# Shaping a minibinder against an antibiotic biosynthesis monooxygenase

The target is an antibiotic biosynthesis monooxygenase from Bacteroidota, or possibly one domain of it.

Target sequence: MLIRIAEVEIAADYLNAYKKILQEEAEATVRLEPGVITIFPMYQKENLNHIRILEIYANQEAYAAHLKTPHFLKYKTSTQKMVKSLKLVDMQALDADLMNKIFLKLKL

The site spans a largely helical stretch from target Tyr63 to Gln80 and the neighbouring strands. The binder, a 71-residue minibinder, meets it with two helices.

Starting design: SLEEELEIAKQWLKEAKQFKKELIEAAGPIYEKEDAEDKEGKKYYLEYKSFLKERIADLEELIEELEEALQ

The predicted pose of the binder on its target:
Amino acid sequence: MLIRIAEVEIAADYLNAYKKILQEEAEATVRLEPGVITIFPMYQKENLNHIRILEIYANQEAYAAHLKTPHFLKYKTSTQKMVKSLKLVDMQALDADLMNKIFLKLKL
Amino acid sequence: SLEEELEIAKQWLKEAKQFKKELIEAAGPIYEKEDAEDKEGKKYYLEYKSFLKERIADLEELIEELEEALQ
């Protein structure tokens, strides 16, 4: 399981456009790619142009498959002018089995 | 500080180079063919690959400028 947090800062003039494009990309990824467990976009409440994206891939092959999808490539190309900074932080789960319990709560 | 900015720029360069490598390895076999089936996907791939090349060059220039400023 590959876990990453993308830390993205968006130019103020592009914030609404970027969020729409990101929402569409995240939806397409989750729907079309069974190897992508989540792309979960979030924004900082006190600094709206500070985006955090939780990314969970089943394995390295799922990540490689994601990079070649037209919807991912469209997202990167369409948003390249909007992104002021991007930092990709590799993460490790403290307890990967917790994800099963979290998903059970969502069904309730 | 200029030292912190230099370390951030170096990290960005490392990540951009690694991502460009991963992108080409994953997507290149599909989209760098003259007869690629998905013409729209190929367009996006080539545009983003070109952007990464330019970003890497810009980061290399920035790092040189920061290193000179710290001397």
């Amino acid at each position: 399981m590959l876990i990453r947090i993308a830390e993205v800062e968006i130019a103020a003039d592009y914030l609404n456009a970027y969020k729409k494009i990101l929402q569409e990309e995240a939806e397409a990824t989750v729907r079309l790619e069974p190897g992508v467990i989540t792309i979960f976009p979030m924004y900082q409440k006190e600094n709206l142009n500070h985006i955090r994206i939780l990314e969970i891939y089943a394995n390295q092959e799922a990540y490689a498959a994601h990079l070649k999808t037209p919807h991912f490539l469209k997202y990167k190309t369409s948003t390249q002018k909007m992104v002021k900074s991007l930092k990709l932080v590799d993460m490790q789960a403290l307890d990967a089995d917790l994800m099963n319990k979290i998903f059970l709560k969502l069904k309730l | 500080s200029l030292e912190e900015e230099l370390e951030i720029a170096k990290q960005w360069l490392k990540e951009a180079k690694q991502f460009k490598k991963e992108l080409i390895e994953a997507a290149g076999p599909i989209y760098e063919k003259e007869d690629a089936e998905d013409k729209e996907g190929k367009k996006y791939y080539l545009e983003y690959k070109s952007f990464l090349k330019e970003r890497i060059a810009d980061l290399e220039e920035l790092i040189e400028e920061l290193e000179e400023a710290l001397q």

All structures and binding outcomes here come from a computational model assessing predicted interfaces, and none is measured. Each trial alters the working design, the best binder so far, and changes carry forward only where stated.

## Trial 1

Is a gain, a loss or no change expected from glutamate 15 to threonine with phenylalanine 19 to glutamate?

Prediction: A large gain, and both changes are kept. On the binder's first helix, Phe19 lay against target Leu67 and Phe72, whereas Glu19 forms a salt bridge with target Lys76 and touches Leu86. Binder Thr15 settles against target Leu86 and Leu88, which Glu15 only grazed. Charge pairing and a closer fit to the strand may both contribute.

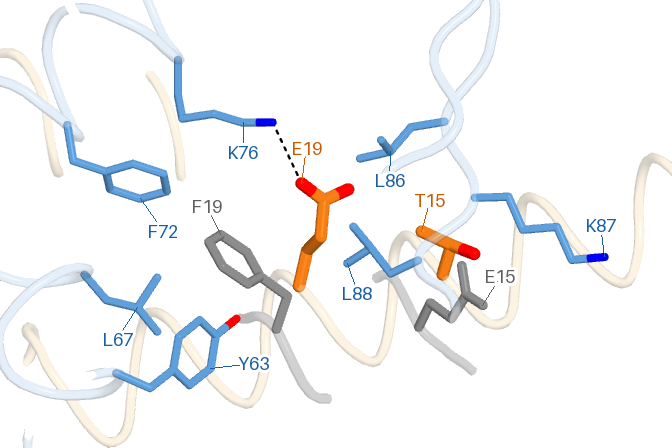
Glutamate 15 to threonine and phenylalanine 19 to glutamate near target Lys76, Leu86 and Leu88, with old side chains gray, new ones orange and target residues blue. Here and below, any dashes link polar atoms that lie close in one sampled model; the discussion ignores those that don't recur across predictions.

## Trial 2

Would changing glutamate 19 to asparagine loosen the modelled grip on the target?

Prediction: Yes, greatly. Shorter and neutral, binder Asn19 loses the salt bridge to target Lys76 and scarcely reaches Leu86. A bridge between binder Glu22 and target Arg4 also disappears, so lost charge pairing is the likely cause.

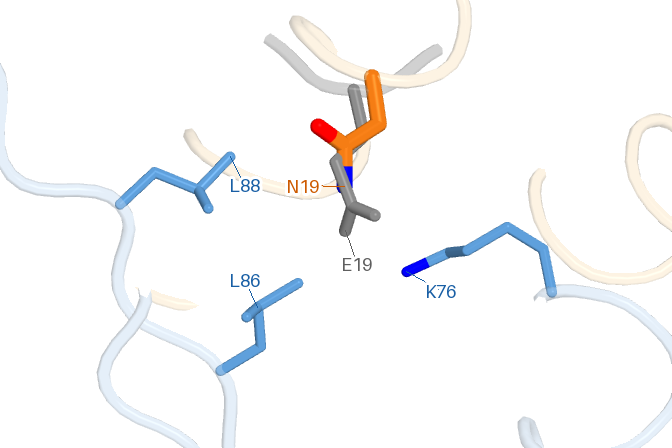
Glutamate 19 to asparagine, beside target Lys76, Leu86 and Leu88.

## Trial 3

If tyrosine 44 to glutamate and tyrosine 48 to valine were the only differences from the working design, would predicted binding remain the same?

Prediction: No, it would fall sharply. On the binder's second helix, Tyr44 rested on target Leu73, Lys74 and Thr77, and binder Tyr48 on target Lys76. The variant cannot be placed reliably, perhaps because those broad rings are gone.

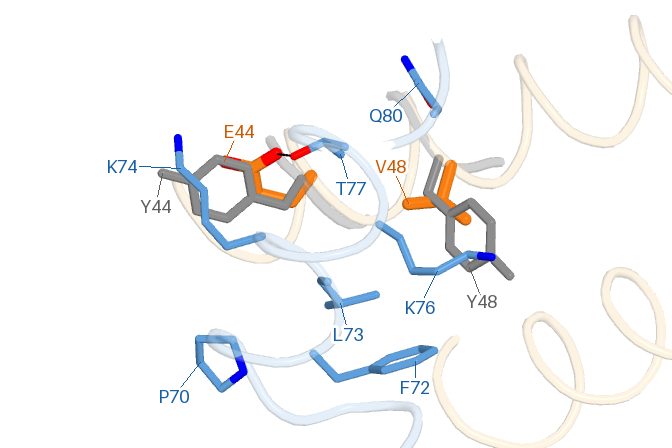
Tyrosine 44 to glutamate and tyrosine 48 to valine, near target Leu73, Lys74, Lys76 and Thr77.

## Trial 4

Does the tyrosine 48 to serine variant retain less predicted affinity than the working design?

Prediction: Yes, far less. This change alone leaves the binder without a dependable placement. Serine is probably too small to cover the hydrocarbon stem of target Lys76 as a ring can.

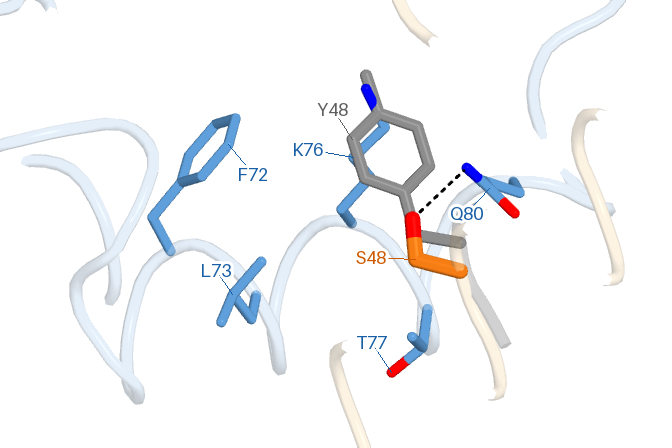
Tyrosine 48 to serine, beside target Phe72, Lys76 and Gln80.

## Trial 5

Is a gain, a loss or no change expected from alanine 26 to asparagine with phenylalanine 51 to glutamate?

Prediction: A loss. Binder position 26 still meets target Ala64 and Leu67, and position 51 still meets target Gln80, but binder Tyr44 leaves target Thr77. A polar amide may suit the nonpolar patch poorly, though either change could be responsible.

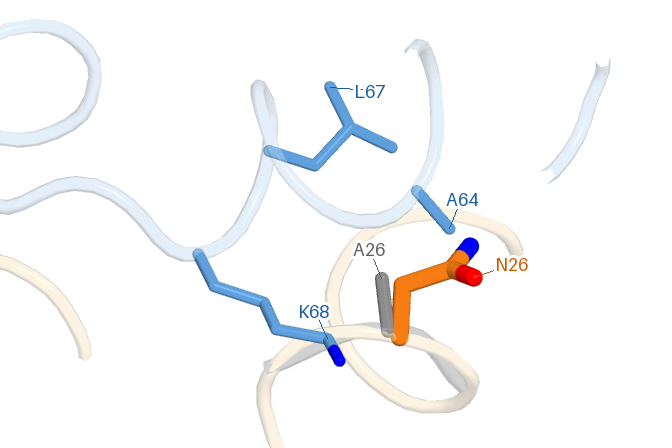
Alanine 26 to asparagine, near target Ala64, Leu67 and Lys68.

## Trial 6

Would glutamine 18 to glutamate with isoleucine 30 to tryptophan loosen the modelled grip?

Prediction: No, it stays about the same, and neither change is kept. Binder Gln18 only brushed target Arg4 and Asp90. The new glutamate pairs with the arginine but approaches the like-charged aspartate, so the effects may cancel. Binder Trp30 touches target Lys68, as isoleucine did.

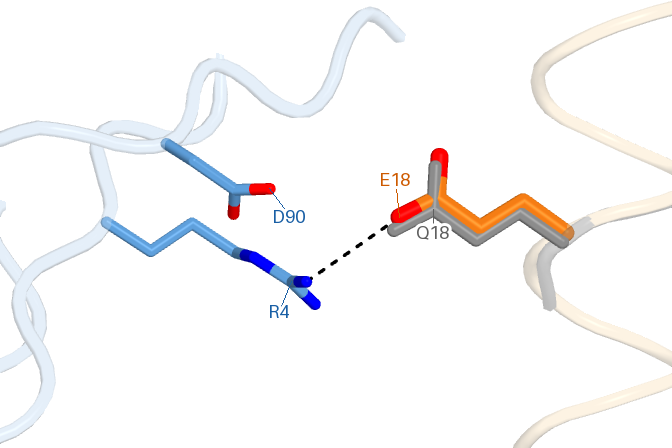
Glutamine 18 to glutamate, beside target Arg4 and Asp90.

## Trial 7

If glutamate 22 to histidine were the only difference, would predicted binding remain the same?

Prediction: No, it would drop steeply. Binder His22 preserves the hydrogen bond and packing with target Tyr63 but loses the salt bridge to Arg4, suggesting that the negative charge matters. Binder Glu19 also slips off target Leu86.

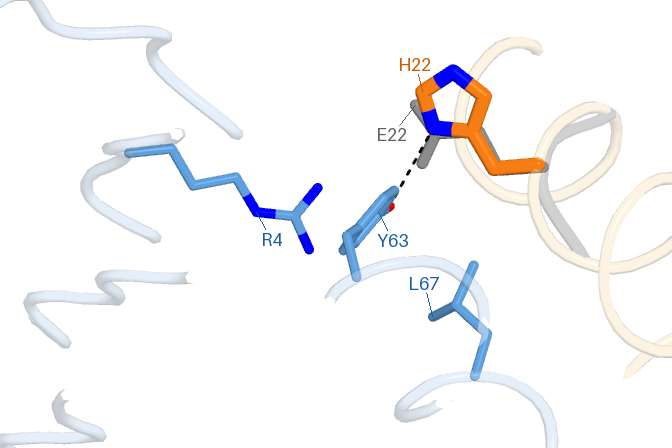
Glutamate 22 to histidine, near target Arg4, Tyr63 and Leu67.

## Trial 8

Does the variant with tyrosine 31 to methionine and tyrosine 48 to methionine retain less predicted affinity?

Prediction: Yes, far less, and its placement is uncertain. Binder Tyr31 leaned on target Lys68 and Leu73 and hydrogen-bonded to that lysine's backbone. Methionine can neither donate that bond nor offer target Lys76 a ring at binder position 48, and either shortfall could matter.

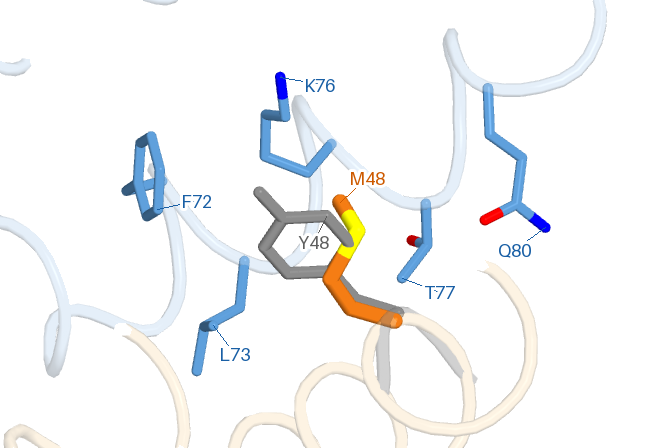
Tyrosine 48 to methionine, laid onto the earlier design's pose near target Lys76 and Gln80.

## Trial 9

Is a gain, a loss or no change expected from glutamate 19 to glutamine?

Prediction: A large loss. Binder Gln19 rests on target Leu88 instead of bridging to Lys76. Glutamine is nearly the size of glutamate, so the missing charge is the likeliest explanation.

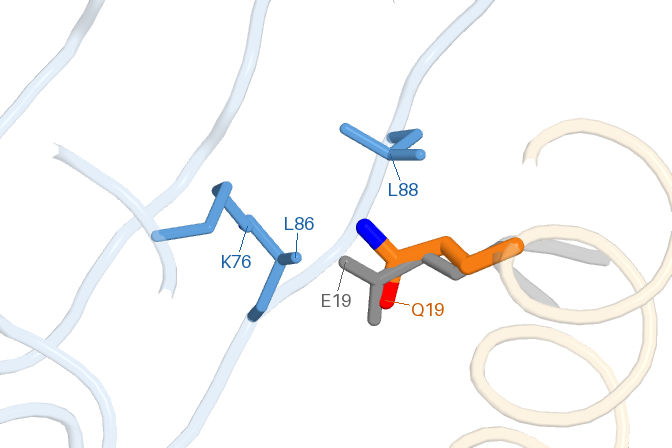
Glutamate 19 to glutamine, beside target Lys76, Leu86 and Leu88.

## Trial 10

Would glutamate 19 to arginine with tyrosine 48 to histidine loosen the modelled grip?

Prediction: Yes, severely, and no trustworthy complex emerges. Both original residues engaged target Lys76. Arginine may repel that lysine and histidine may cover less of it, but their effects cannot be separated.

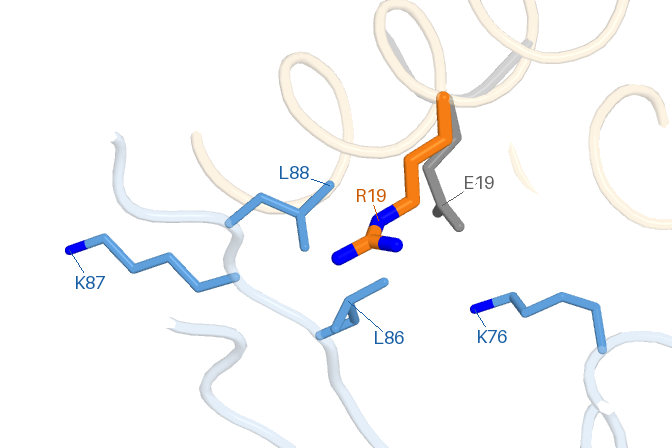
Glutamate 19 to arginine, laid onto the earlier design's pose near target Lys76 and Leu86.

## Trial 11

If phenylalanine 51 to glutamine were the only difference, would predicted binding remain the same?

Prediction: No, it would increase, and the change is kept. Binder Gln51 maintains the contact with target Gln80, and also touches Thr77 and hydrogen-bonds to its backbone. That bond, impossible for phenylalanine's side chain, plausibly outweighs binder Tyr44 losing contact with the same threonine.

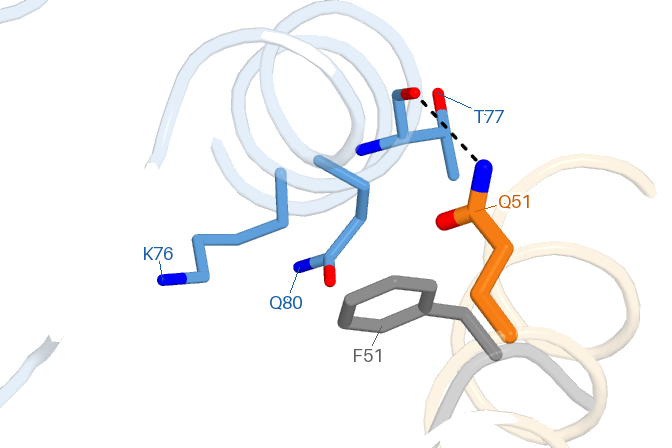
Phenylalanine 51 to glutamine, near target Lys76, Thr77 and Gln80.

## Trial 12

Does the variant with glutamate 22 to proline and glutamate 47 to histidine retain less predicted affinity?

Prediction: Yes, it retains less. Binder Pro22 touches target Leu67 but gives up the Arg4 salt bridge and Tyr63 hydrogen bond, and proline can strain a helix. Binder His47 still meets target Thr77, making position 22 the likelier, though unproven, cause.

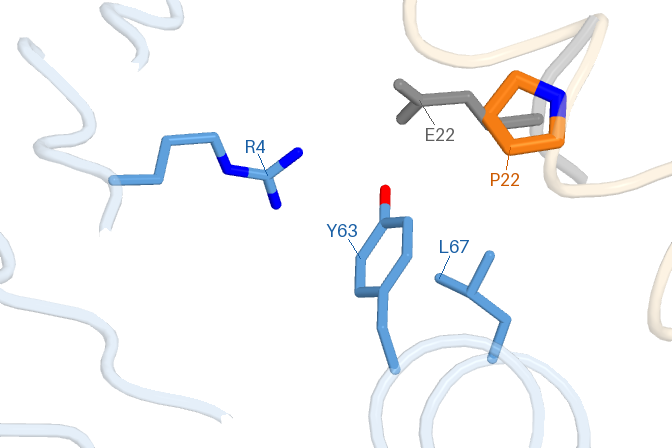
Glutamate 22 to proline, beside target Arg4, Tyr63 and Leu67.

## Trial 13

Is a gain, a loss or no change expected from glutamine 11 to valine with tyrosine 45 to valine?

Prediction: A large loss. Binder Val11 stays against target Lys87 but lacks glutamine's hydrogen bond to the Leu86 backbone. Binder Val45 moves onto target Leu73, which the tyrosine only skimmed, while binder Tyr31 leaves it. These lost contacts and valine's poor fit to helices may all contribute.

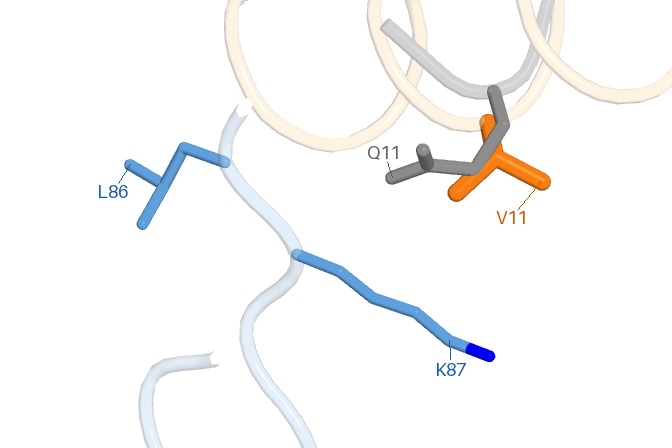
Glutamine 11 to valine, near target Leu86 and Lys87.

## Trial 14

Would glutamine 11 to glutamate with alanine 27 to tryptophan loosen the modelled grip?

Prediction: Yes, greatly, leaving no reliable placement. Glutamate cannot donate a hydrogen bond to the backbone of target Leu86 as glutamine can. Tryptophan may also be too bulky where binder Ala27 nestled against target Lys68.

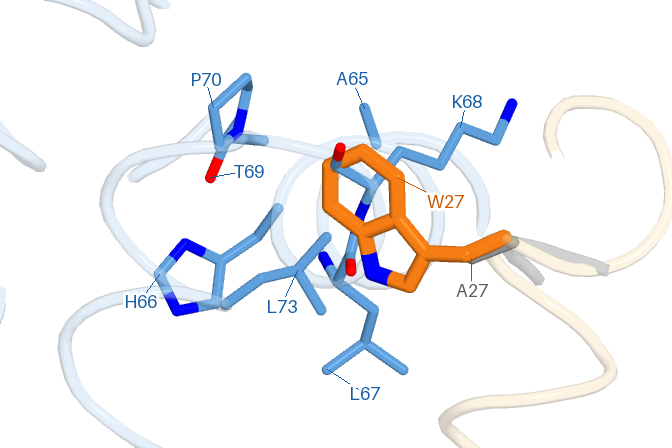
Alanine 27 to tryptophan, laid onto the earlier design's pose near target Leu67, Lys68 and Pro70.

## Trial 15

If tyrosine 44 to arginine were the only difference, would predicted binding remain the same?

Prediction: No, it would fall sharply, and the binder's position becomes uncertain. Binder Tyr44 lay across target Leu73 and Lys74. Arginine replaces the ring with a positive charge, probably unwelcome on this lysine-rich surface.

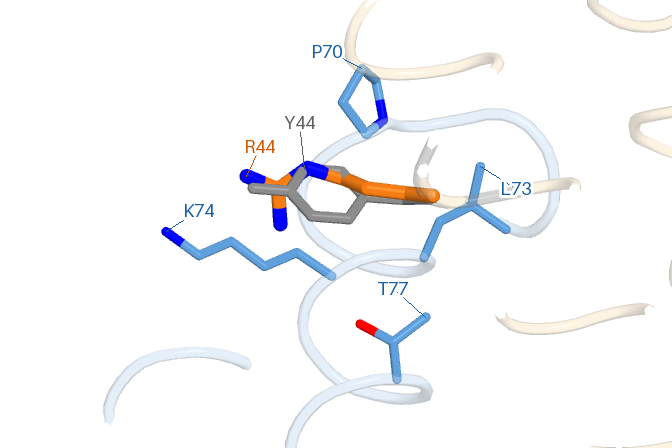
Tyrosine 44 to arginine, laid onto the earlier design's pose near target Leu73 and Lys74.

## Trial 16

Does the variant with tryptophan 12 to asparagine and isoleucine 30 to lysine retain less predicted affinity?

Prediction: No, it holds more, and both changes are kept. Binder Trp12 simply rested on target Ser85, whereas asparagine also hydrogen-bonds to that serine and to the backbone of target Lys84 and Leu86. Binder Lys30 preserves the contact with target Lys68. The new bonds offer a plausible explanation, although neither change is tested alone.

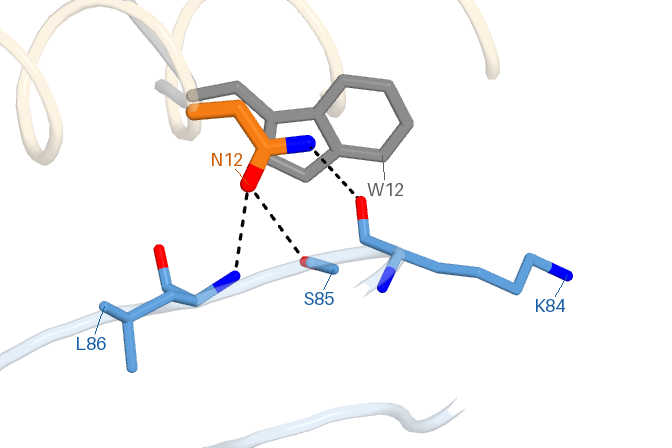
Tryptophan 12 to asparagine, beside target Lys84, Ser85 and Leu86.

## Trial 17

Is a gain, a loss or no change expected from tyrosine 48 to histidine with glutamine 51 to leucine?

Prediction: A loss. Binder His48 reaches target Lys76 but no longer Gln80. Binder Leu51 keeps glutamine's packing but not its hydrogen bond to the backbone of target Thr77. Either missing contact could contribute.

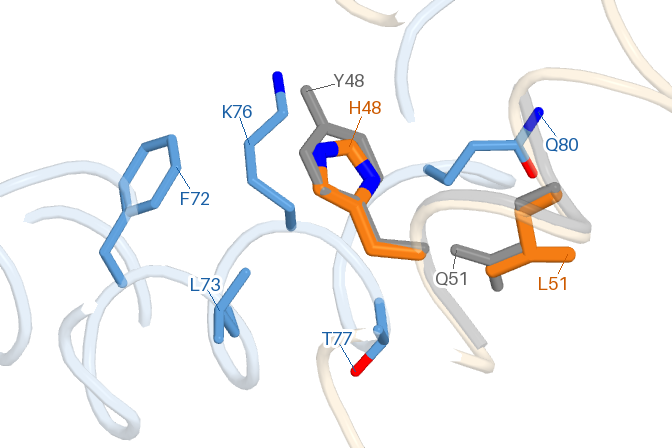
Tyrosine 48 to histidine and glutamine 51 to leucine, near target Lys76, Thr77 and Gln80.

## Trial 18

Would changing glutamate 19 to aspartate loosen the modelled grip?

Prediction: Yes, it would loosen. Binder Asp19 keeps the charge yet loses the salt bridge to target Lys76, presumably because it is one carbon shorter. Binder Asn12 also loses its hydrogen bond to target Ser85.

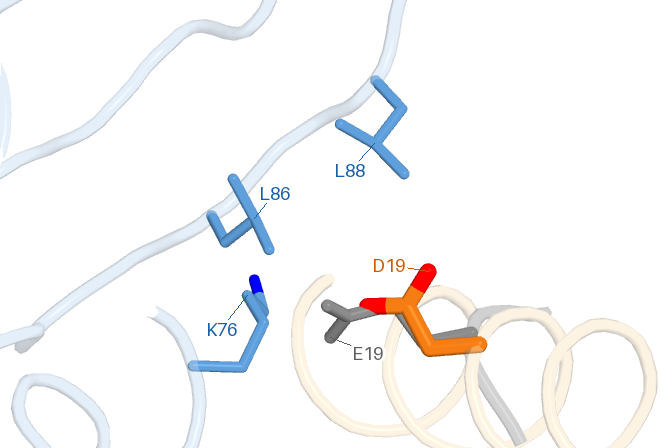
Glutamate 19 to aspartate, beside target Lys76, Leu86 and Leu88.

## Trial 19

If glycine 41 to isoleucine and glutamine 51 to lysine were the only differences, would predicted binding remain the same?

Prediction: No, it would decrease greatly. Binder Ile41 meets target Pro70, which glycine hardly reached, and binder Lys51 keeps the hydrogen bond to target Thr77's backbone. Binder Lys30 leaves target Lys68, but other contacts form, so the contacts do not readily explain this result.

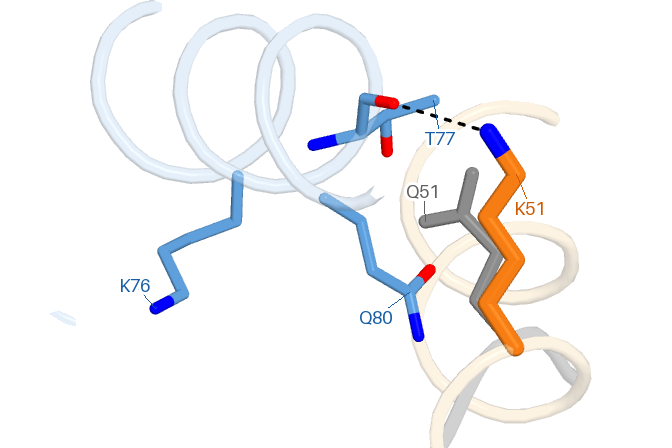
Glutamine 51 to lysine, near target Lys76, Thr77 and Gln80.

## What this target wants from a binder

The best design comes from trial 16 and is predicted to bind far better than the start. It carries glutamate 15 to threonine, phenylalanine 19 to glutamate, phenylalanine 51 to glutamine, tryptophan 12 to asparagine and isoleucine 30 to lysine.

Final design: SLEEELEIAKQNLKTAKQEKKELIEAAGPKYEKEDAEDKEGKKYYLEYKSQLKERIADLEELIEELEEALQ

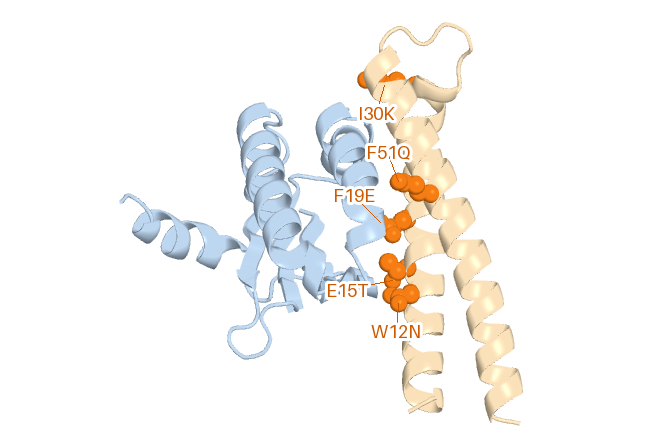
The final complex, with the target pale blue, the binder pale orange and side chains that differ from the start as orange spheres.

On the binder's first helix, the predictions favor glutamates at 19 and 22, paired with target Lys76 and Arg4. They also favor polar residues along the target strand around Leu86, namely binder Gln11, Asn12 and Thr15, although that evidence comes from paired changes. The same caution applies to keeping binder Ala26, Ala27 and Tyr31. Binder position 30 appears tolerant.

On the second helix, they favor tyrosines at 44 and 48, covering target Leu73, Lys74 and Lys76, and a neutral hydrogen-bonding glutamine at 51 beside target Thr77.

They disfavor shortening or neutralizing binder Glu19, removing the charge at 22, replacing the interface tyrosines, and probably adding positive charge near target Lys74 and Lys76.